# Reading a minibinder interface on a bacterial HEPN domain

The binder covers a largely helical face of a bacterial HEPN domain-containing protein, where nonpolar side chains lie among charged residues and flanking loops. This 65-residue minibinder meets that surface with its second and third helices. Every structure and binding verdict here is predicted, not measured.

Target sequence: MKPETTEWIDKAEGDRTVAQREMRAADPVWNVVSFLAQQCAEKYLKAFLEEHNIAFGKIHDLVVLLNSTGGLIPELDSQRQSLAHLSTFGIATRYPGAQADRRAAEDSMKTAESVRTVVRAKLQLP

Starting binder: SAFEELVAELRSAAGSMSSRERLAYLFEILRLAQSSGLSDEEMDEFIELLEEAIFEIVDEENEEQ

The predicted pose of the binder on its target:
């Protein structure tokens, strides 16, 4: 695997780990969970693009990133609406008022875990 | 930038603010940064700093348990 791909994955795993810790806090800040879930998914998609030598710009929208894969990850096509929703907790949108509650954070983490699982399988990672 | 300085202040505010309060304020700073016309490069640099701050504060929160 390219060193740059490994770097994206290491950063995504950091986001995931900290999101999981915040989920277990006594009084979680749910927007932090959803933000880190979005970052995790974004970095996994960028890791895929990086490993396949597909150029990408400063993109933070998960659906745009999925489109950039050119159909190489068909397993995620059924999750386009979930990815669009998760993108609203990142920096790509002009929805600064988006508030995550517990359910939104849980859904965010489920979506990020799906992206992680699929991309790790594509990259032949455990 | 001004947003990076605000993040640094929140990282050092553990004596006067709870971890929960600091995490909530970091999100307010993010919202301000999103509406401030930062370049793509400036925003990416800010996001890396924001994540480092979040990681540190969550770690402190975990140690307080």
């Amino acid at each position: 695997m390219k060193p740059e791909t490994t770097e994206w994955i290491d950063k995504a795993e950091g986001d995931r780990t900290v999101a999981q810790r915040e989920m277990r806090a006594a009084d979680p800040v749910w927007n932090v969970v959803s933000f880190l879930a979005q970052q995790c998914a974004e970095k996994y998609l960028k890791a895929f693009l990086e490993e396949h030598n597909i150029a990408f710009g400063k993109i933070h929208d998960l659906v745009v990133l999925l489109n950039s894969t050119g159909g190489l990850i068909p397993e995620l096509d059924s999750q386009r609406q979930s990815l669009a929703h998760l993108s609203t907790f990142g920096i790509a949108t002009r929805y600064p008022g988006a508030q995550a509650d517990r359910r939104a954070a849980e859904d965010s983490m489920k979506t990020a875990e799906s992206v992680r699982t699929v991309v790790r399988a594509k990259l032949q990672l455990p | 930038s001004a947003f990076e300085e605000l993040v640094a202040e929140l990282r050092s505010a553990a004596g006067s603010m709870s971890s929960r309060e600091r995490l909530a304020y970091l999100f307010e700073i993010l919202r301000l940064a999103q509406s401030s016309g930062l370049s793509d490069e400036e925003m990416d640099e800010f996001i890396e700093l924001l994540e480092e701050a979040i990681f540190e504060i969550v770690d402190e929160e975990n140690e307080e348990q």

Each design mutates the reference, the best binder so far, which is initially the starting sequence.

## Design 1

Does Arg20→Tyr + Ile47→Ser + Gln65→Met weaken the interaction? Yes, the predicted interaction weakens sharply. The binder adopts a different pose. Its residue 20 trades a salt bridge with target Asp27 for contacts around Val18, Ser47 loses isoleucine's packing on target Phe35 and Ile91, and terminal Met65 settles near target Trp8. No single mutation can be blamed.

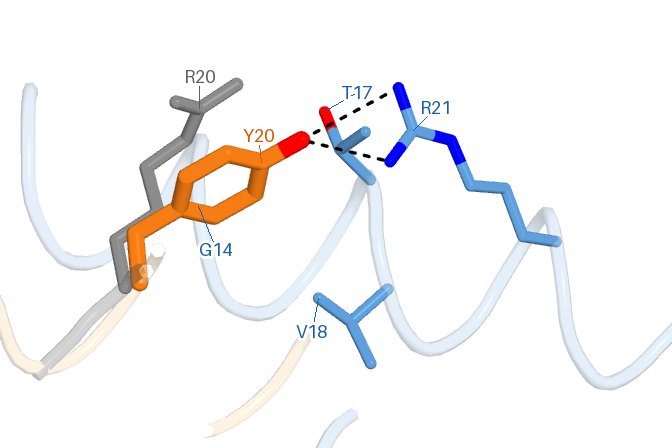
Arg20→Tyr near target Gly14, Thr17, Val18 and Arg21, with the old binder laid onto the new pose (old side chain gray, new orange, target residues blue). In every panel, a dashed line is a polar contact in that particular model; some don't hold up in repeat predictions, and the text doesn't count them.

## Design 2

Does Glu51→Trp reduce affinity for the target? Yes, predicted affinity falls steeply, and no reliable pose emerges. Glu51, in the third helix, packs on target Gln39 and pairs with Lys43. A bulky indole probably cannot fit there.

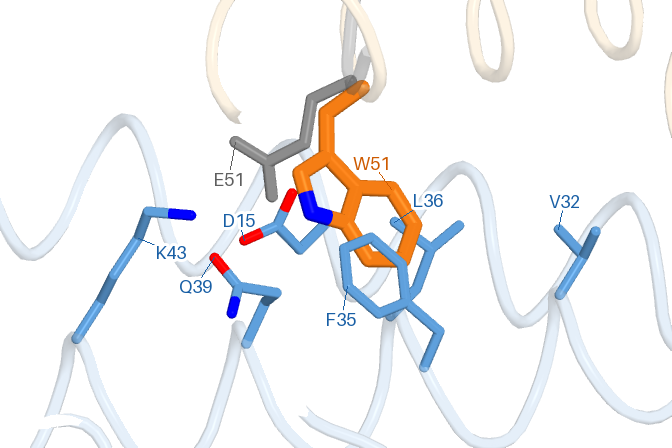
Glu51→Trp laid onto the earlier pose, near target Asp15, Phe35, Gln39 and Lys43.

## Design 3

Where does Arg31→Leu + Phe55→Tyr + Asp59→Asn stand against the reference? About level in predicted binding. Leu31 loses contact with target Pro96, Tyr55 keeps the ring's packing while adding hydrogen bonds to target Asp15, and Asn59 replaces a salt bridge to target Arg21 with a hydrogen bond. Gains and losses may cancel.

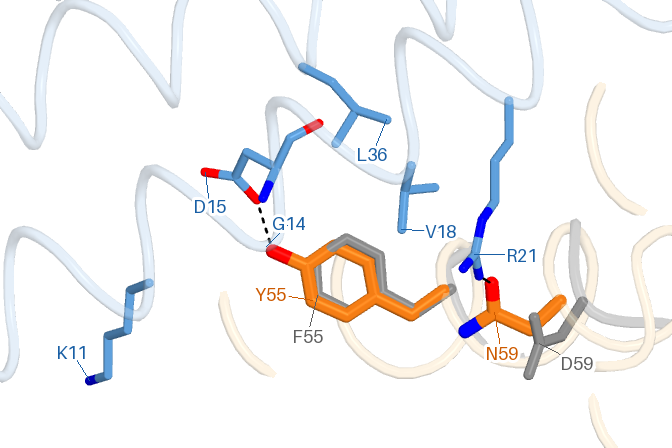
Phe55→Tyr and Asp59→Asn near target Gly14, Asp15, Val18 and Arg21.

## Design 4

Which way does affinity move with Glu51→Arg? It is predicted to stay roughly put. Glutamate pairs with target Lys43 but lies near like-charged Asp15, and arginine reverses that arrangement. Either charge apparently meets both attraction and repulsion.

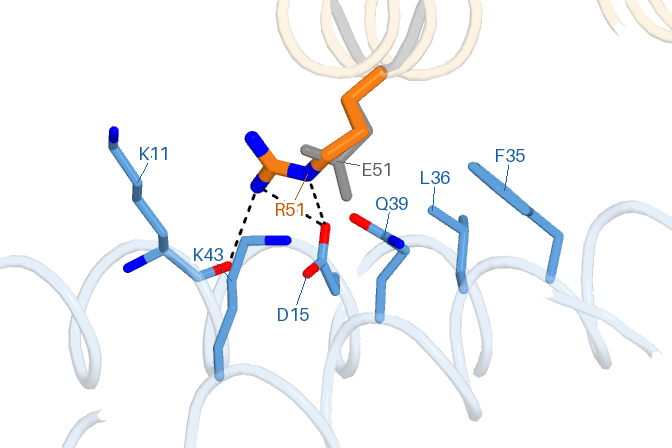
Glu51→Arg near target Lys11, Asp15 and Lys43.

## Design 5

If Ile47→Met were the only difference, would binding remain the same? Yes, roughly, in the prediction. Methionine preserves packing on target Phe35 and Ile91 and also reaches His60 and Gly90. The patch seems to accept another hydrophobic side chain without rewarding its reach.

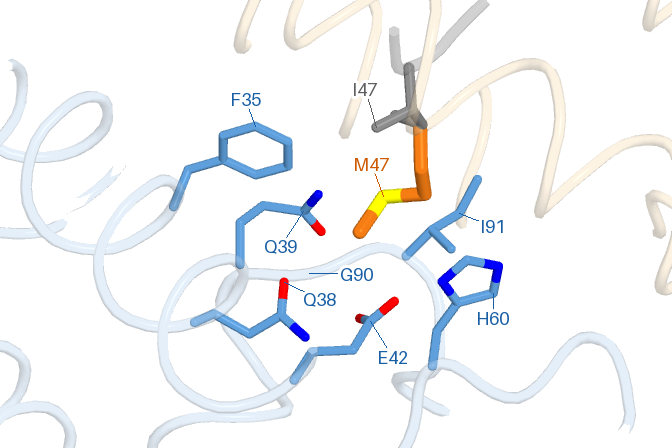
Ile47→Met near target Phe35, His60, Gly90 and Ile91.

## Design 6

Does Gly15→Glu + Arg31→Glu + Ile47→Leu weaken the interaction? Yes, the modelled interaction weakens. Glu15, in a binder loop, makes no lasting contact. Glu31 still touches target Pro96 and adds a hydrogen bond to Gly97's backbone, while Leu47 keeps isoleucine's partners. These contacts do not explain the decline.

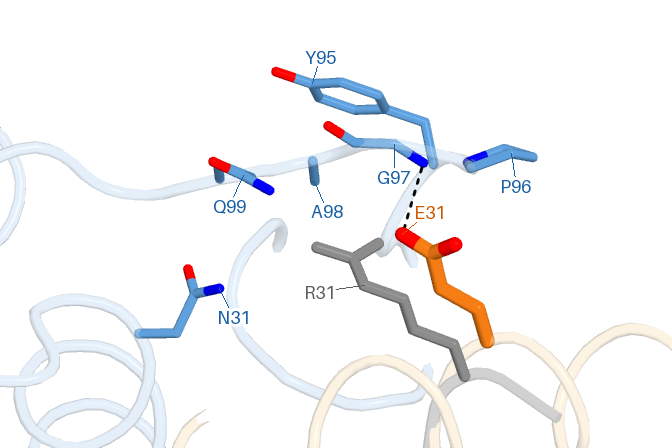
Arg31→Glu near target Pro96, Gly97 and Gln99.

## Design 7

Does Asp40→Trp reduce affinity? Yes, computed affinity decreases. Early in the third helix, aspartate touches target Lys58, whereas tryptophan also spreads over His60, Ile91 and Ala92. Removing a negative charge from this basic edge may cost more than the packing returns.

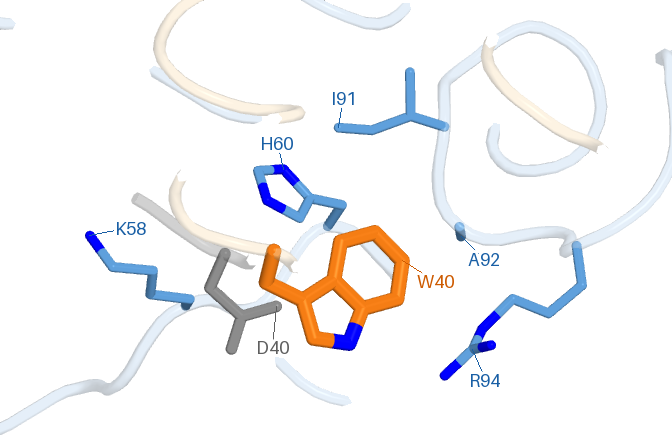
Asp40→Trp near target Lys58, His60, Ile91 and Ala92.

## Design 8

Where does Phe27→Met stand against the reference? Ahead in predicted binding, so it becomes the reference. On the second helix, phenylalanine rests on target Asn31, while methionine also reaches Val32 and Phe35. A flexible chain plausibly fits this nonpolar patch better than a rigid ring. Binder Arg31 and Gln34 also gain hydrogen bonds to target Gly97's backbone.

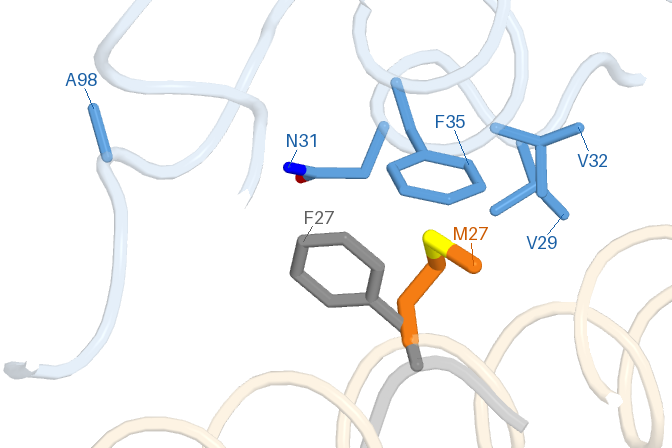
Phe27→Met near target Asn31, Val32 and Phe35.

## Design 9

Which way does affinity move with Arg20→His? Upward, by prediction, and His20 joins Met27 in the reference. Histidine gives up the salt bridge to target Asp27 but hydrogen-bonds to its side chain and backbone and packs on Val29. A smaller polar residue may sit more comfortably against this loop.

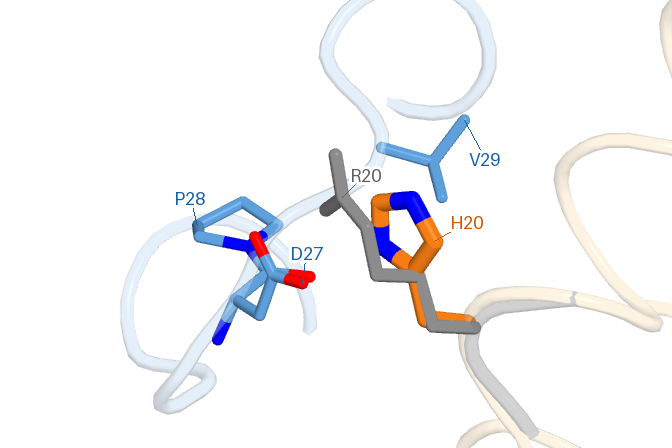
Arg20→His near target Asp27, Pro28 and Val29.

## Design 10

If Ser35→Asp + Met43→Val + Val58→Asp were the only difference, would binding remain the same? No, it is expected to drop sharply. The pose shifts, and binder His20 loses target Asp27. Asp35 has no stable partner, Val43 still touches target Ile91, and Asp58 abandons target Val18. Putting charge at that nonpolar contact is one possible cause.

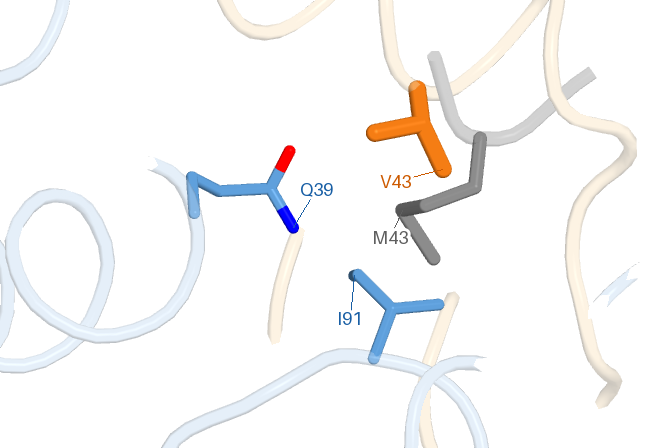
Met43→Val near target Gln39 and Ile91, with the old binder laid onto the new pose.

## Design 11

Does Leu30→Lys + Ser35→Asn + Leu49→Val weaken the interaction? No, the predicted interaction is essentially unaffected. Lys30 still packs on target Phe35, presumably through its hydrocarbon stem, and adds a hydrogen bond to Gly90's backbone. Binder positions 35 and 49 contribute little contact, and links to target Arg94 disappear, perhaps offsetting the gain.

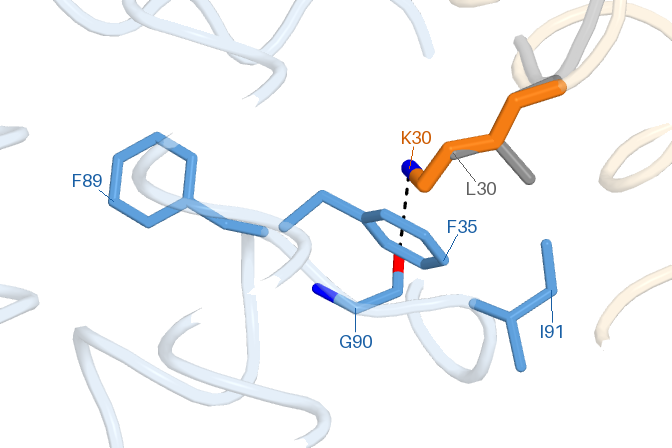
Leu30→Lys near target Phe35, Gly90 and Ile91.

## Design 12

Does Glu61→Met reduce affinity? Yes, predicted affinity drops greatly. The mutation removes a like-charge encounter with target Glu22, but methionine packs on Val18, the pose shifts, and binder His20 loses target Asp27. A hydrophobic residue near this helix's end may draw the binder out of position.

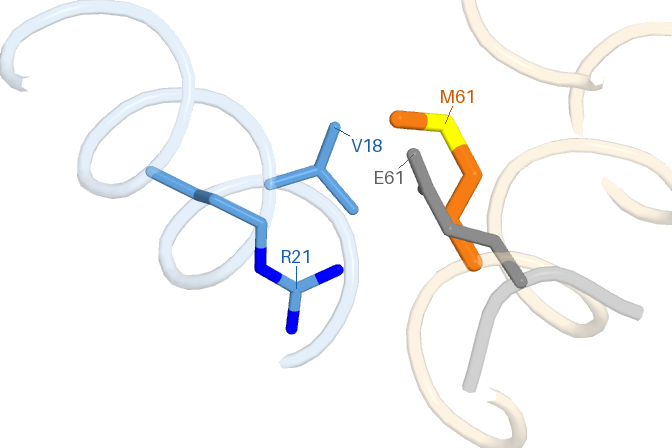
Glu61→Met near target Val18 and Arg21, with the old binder laid onto the new pose.

## Design 13

Where does Arg31→Val stand against the reference? Level in modelled binding. Valine touches target Pro96 as arginine does, so the charge appears dispensable. Links to target Arg94 again vanish without evident cost.

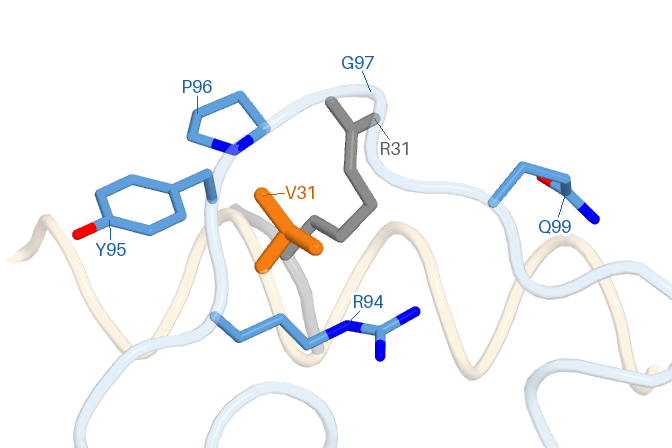
Arg31→Val near target Arg94, Pro96 and Gly97.

## Design 14

Which way does affinity move with Val58→Leu? Downward, in the prediction. Valine packs on target Val18 and Arg21, whereas leucine meets Glu22 instead, and binder Phe55 loses target Gly14. This spot seems to need compactness as well as hydrophobicity.

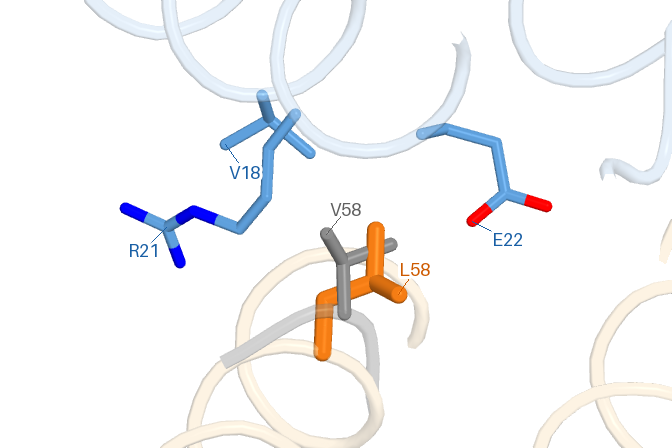
Val58→Leu near target Val18, Arg21 and Glu22.

## Design 15

If Arg31→Tyr + Leu38→Gln + Glu41→Tyr were the only difference, would binding remain the same? No, predicted binding falls drastically, leaving no dependable pose. In the reference, Arg31 touches target Pro96, loop residue Leu38 bonds through its backbone to target Arg94, and Glu41 grazes target Lys58. New rings might crowd this edge, but the cause is unresolved.

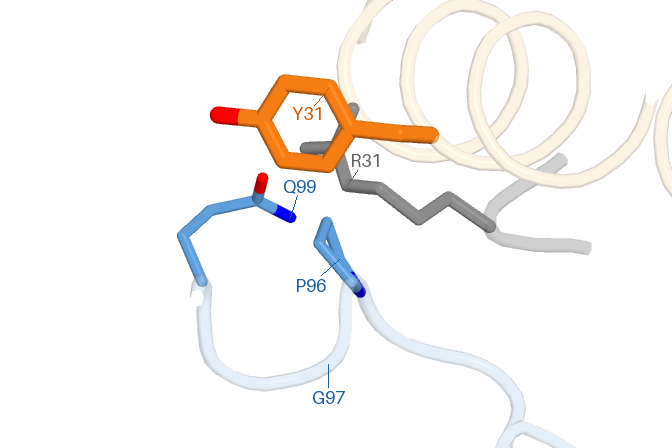
Arg31→Tyr near target Pro96, Gly97 and Gln99.

## Design 16

Does Leu38→Thr + Asp44→Asn + Ile47→Asn weaken the interaction? Yes, severely in the prediction, with no trustworthy placement. Besides altering the binder's loop, the mutations neutralize Asp44, partner of target Lys58 and His60, and put an amide where isoleucine covers target Phe35 and Ile91. Any of these could matter.

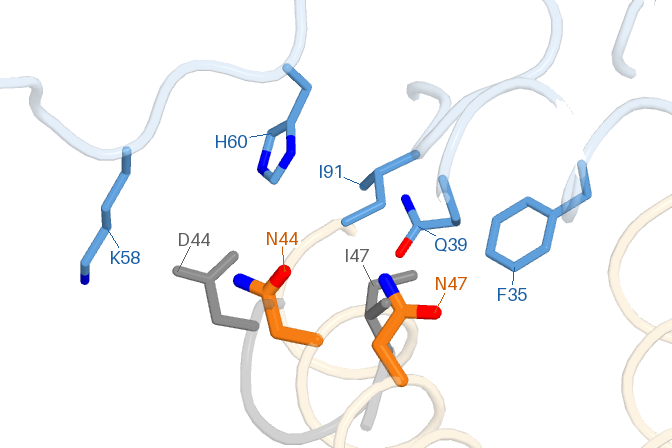
Ile47→Asn and Asp44→Asn near target Phe35, Lys58, His60 and Ile91.

## Design 17

Does His20→Lys reduce affinity? No, computed affinity seems steady. Lysine exchanges histidine's hydrogen bonds and its contact with target Val29 for a salt bridge to Asp27. Both appear to suit this loop, though the contacts do not show why arginine fares worse.

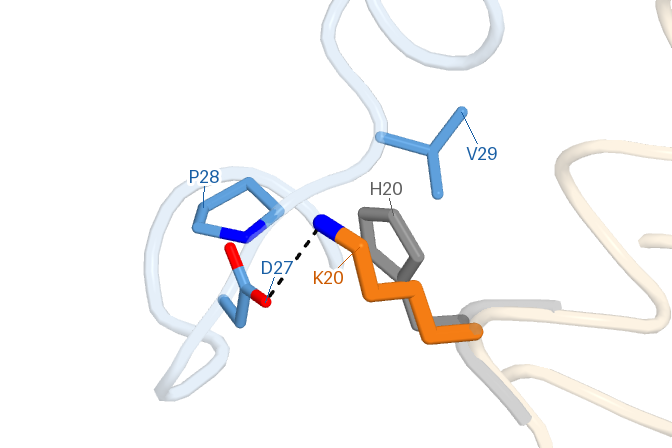
His20→Lys near target Asp27, Pro28 and Val29.

## Design 18

Where does Leu30→Lys + Ser35→Asn + Glu61→Lys stand against the reference? Ahead in predicted binding, and all three mutations carry forward. Lys61 turns repulsion from target Glu22 into a salt bridge, packs on Ala25 and hydrogen-bonds to Asp27's backbone. Lys30 again bonds to target Gly90, while Asn35 makes only glancing contact. Design 11 suggests Lys61 supplies the gain, but it also carries Leu49→Val, so the credit is uncertain.

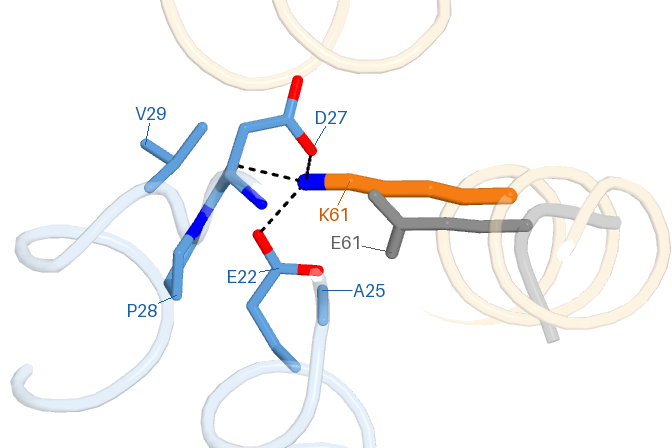
Glu61→Lys near target Glu22, Ala25 and Asp27.

## Design 19

Which way does affinity move with Glu51→Thr? Essentially nowhere, by prediction. Threonine only brushes target Asp15 and Phe35, shedding both the Lys43 salt bridge and the repulsion from Asp15. Glutamate's net contribution thus seems small.

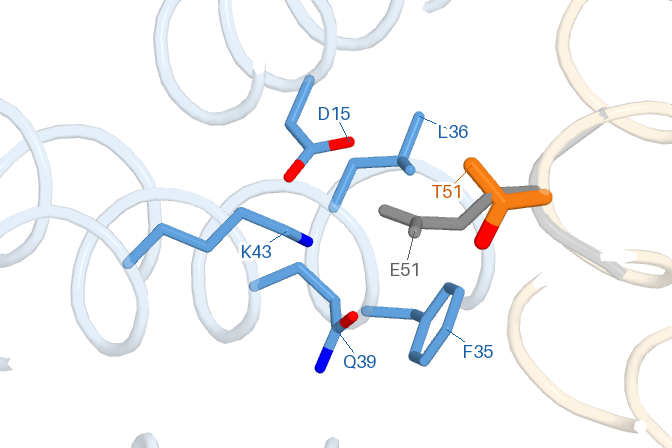
Glu51→Thr near target Asp15, Phe35 and Lys43.

## What the target favors

The best binder is design 18, carrying Arg20→His + Phe27→Met + Leu30→Lys + Ser35→Asn + Glu61→Lys. Its interface is confidently modelled, and it is predicted to bind far better than the start.

Final binder: SAFEELVAELRSAAGSMSSHERLAYLMEIKRLAQNSGLSDEEMDEFIELLEEAIFEIVDEKNEEQ

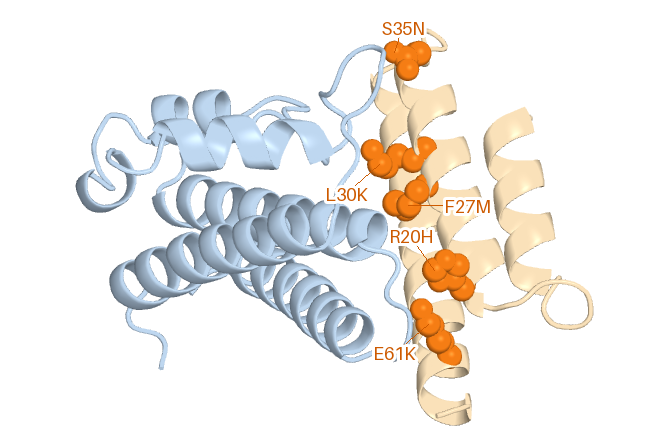
The whole final complex, with the target pale blue, the binder pale orange and side chains differing from the start as orange spheres.

The predictions favor nonpolar cover over target Val32, Phe35 and Ile91, supplied by binder Leu23, Met27, Met43, Ile47, Leu50 and Ile54. Flexible methionine suits position 27, and isoleucine or methionine suits 47. Over target Val18, they favor a ring at binder position 55 and compact valine at 58.

Around this core, the favored designs match the target's polar groups: histidine or lysine at 20 for target Asp27, lysine at 61 for target Glu22, and acids at 40 and 44 near target Lys58. Lysine at 30 can reach target Gly90's backbone. Position 31 tolerates valine, and 51 accepts either charge or threonine.

The predictions argue against tryptophan at 40 or 51, leucine at 58 and methionine at 61. Polar residues at 47 and aspartate at 58 are also suspect, although they appear only alongside other mutations.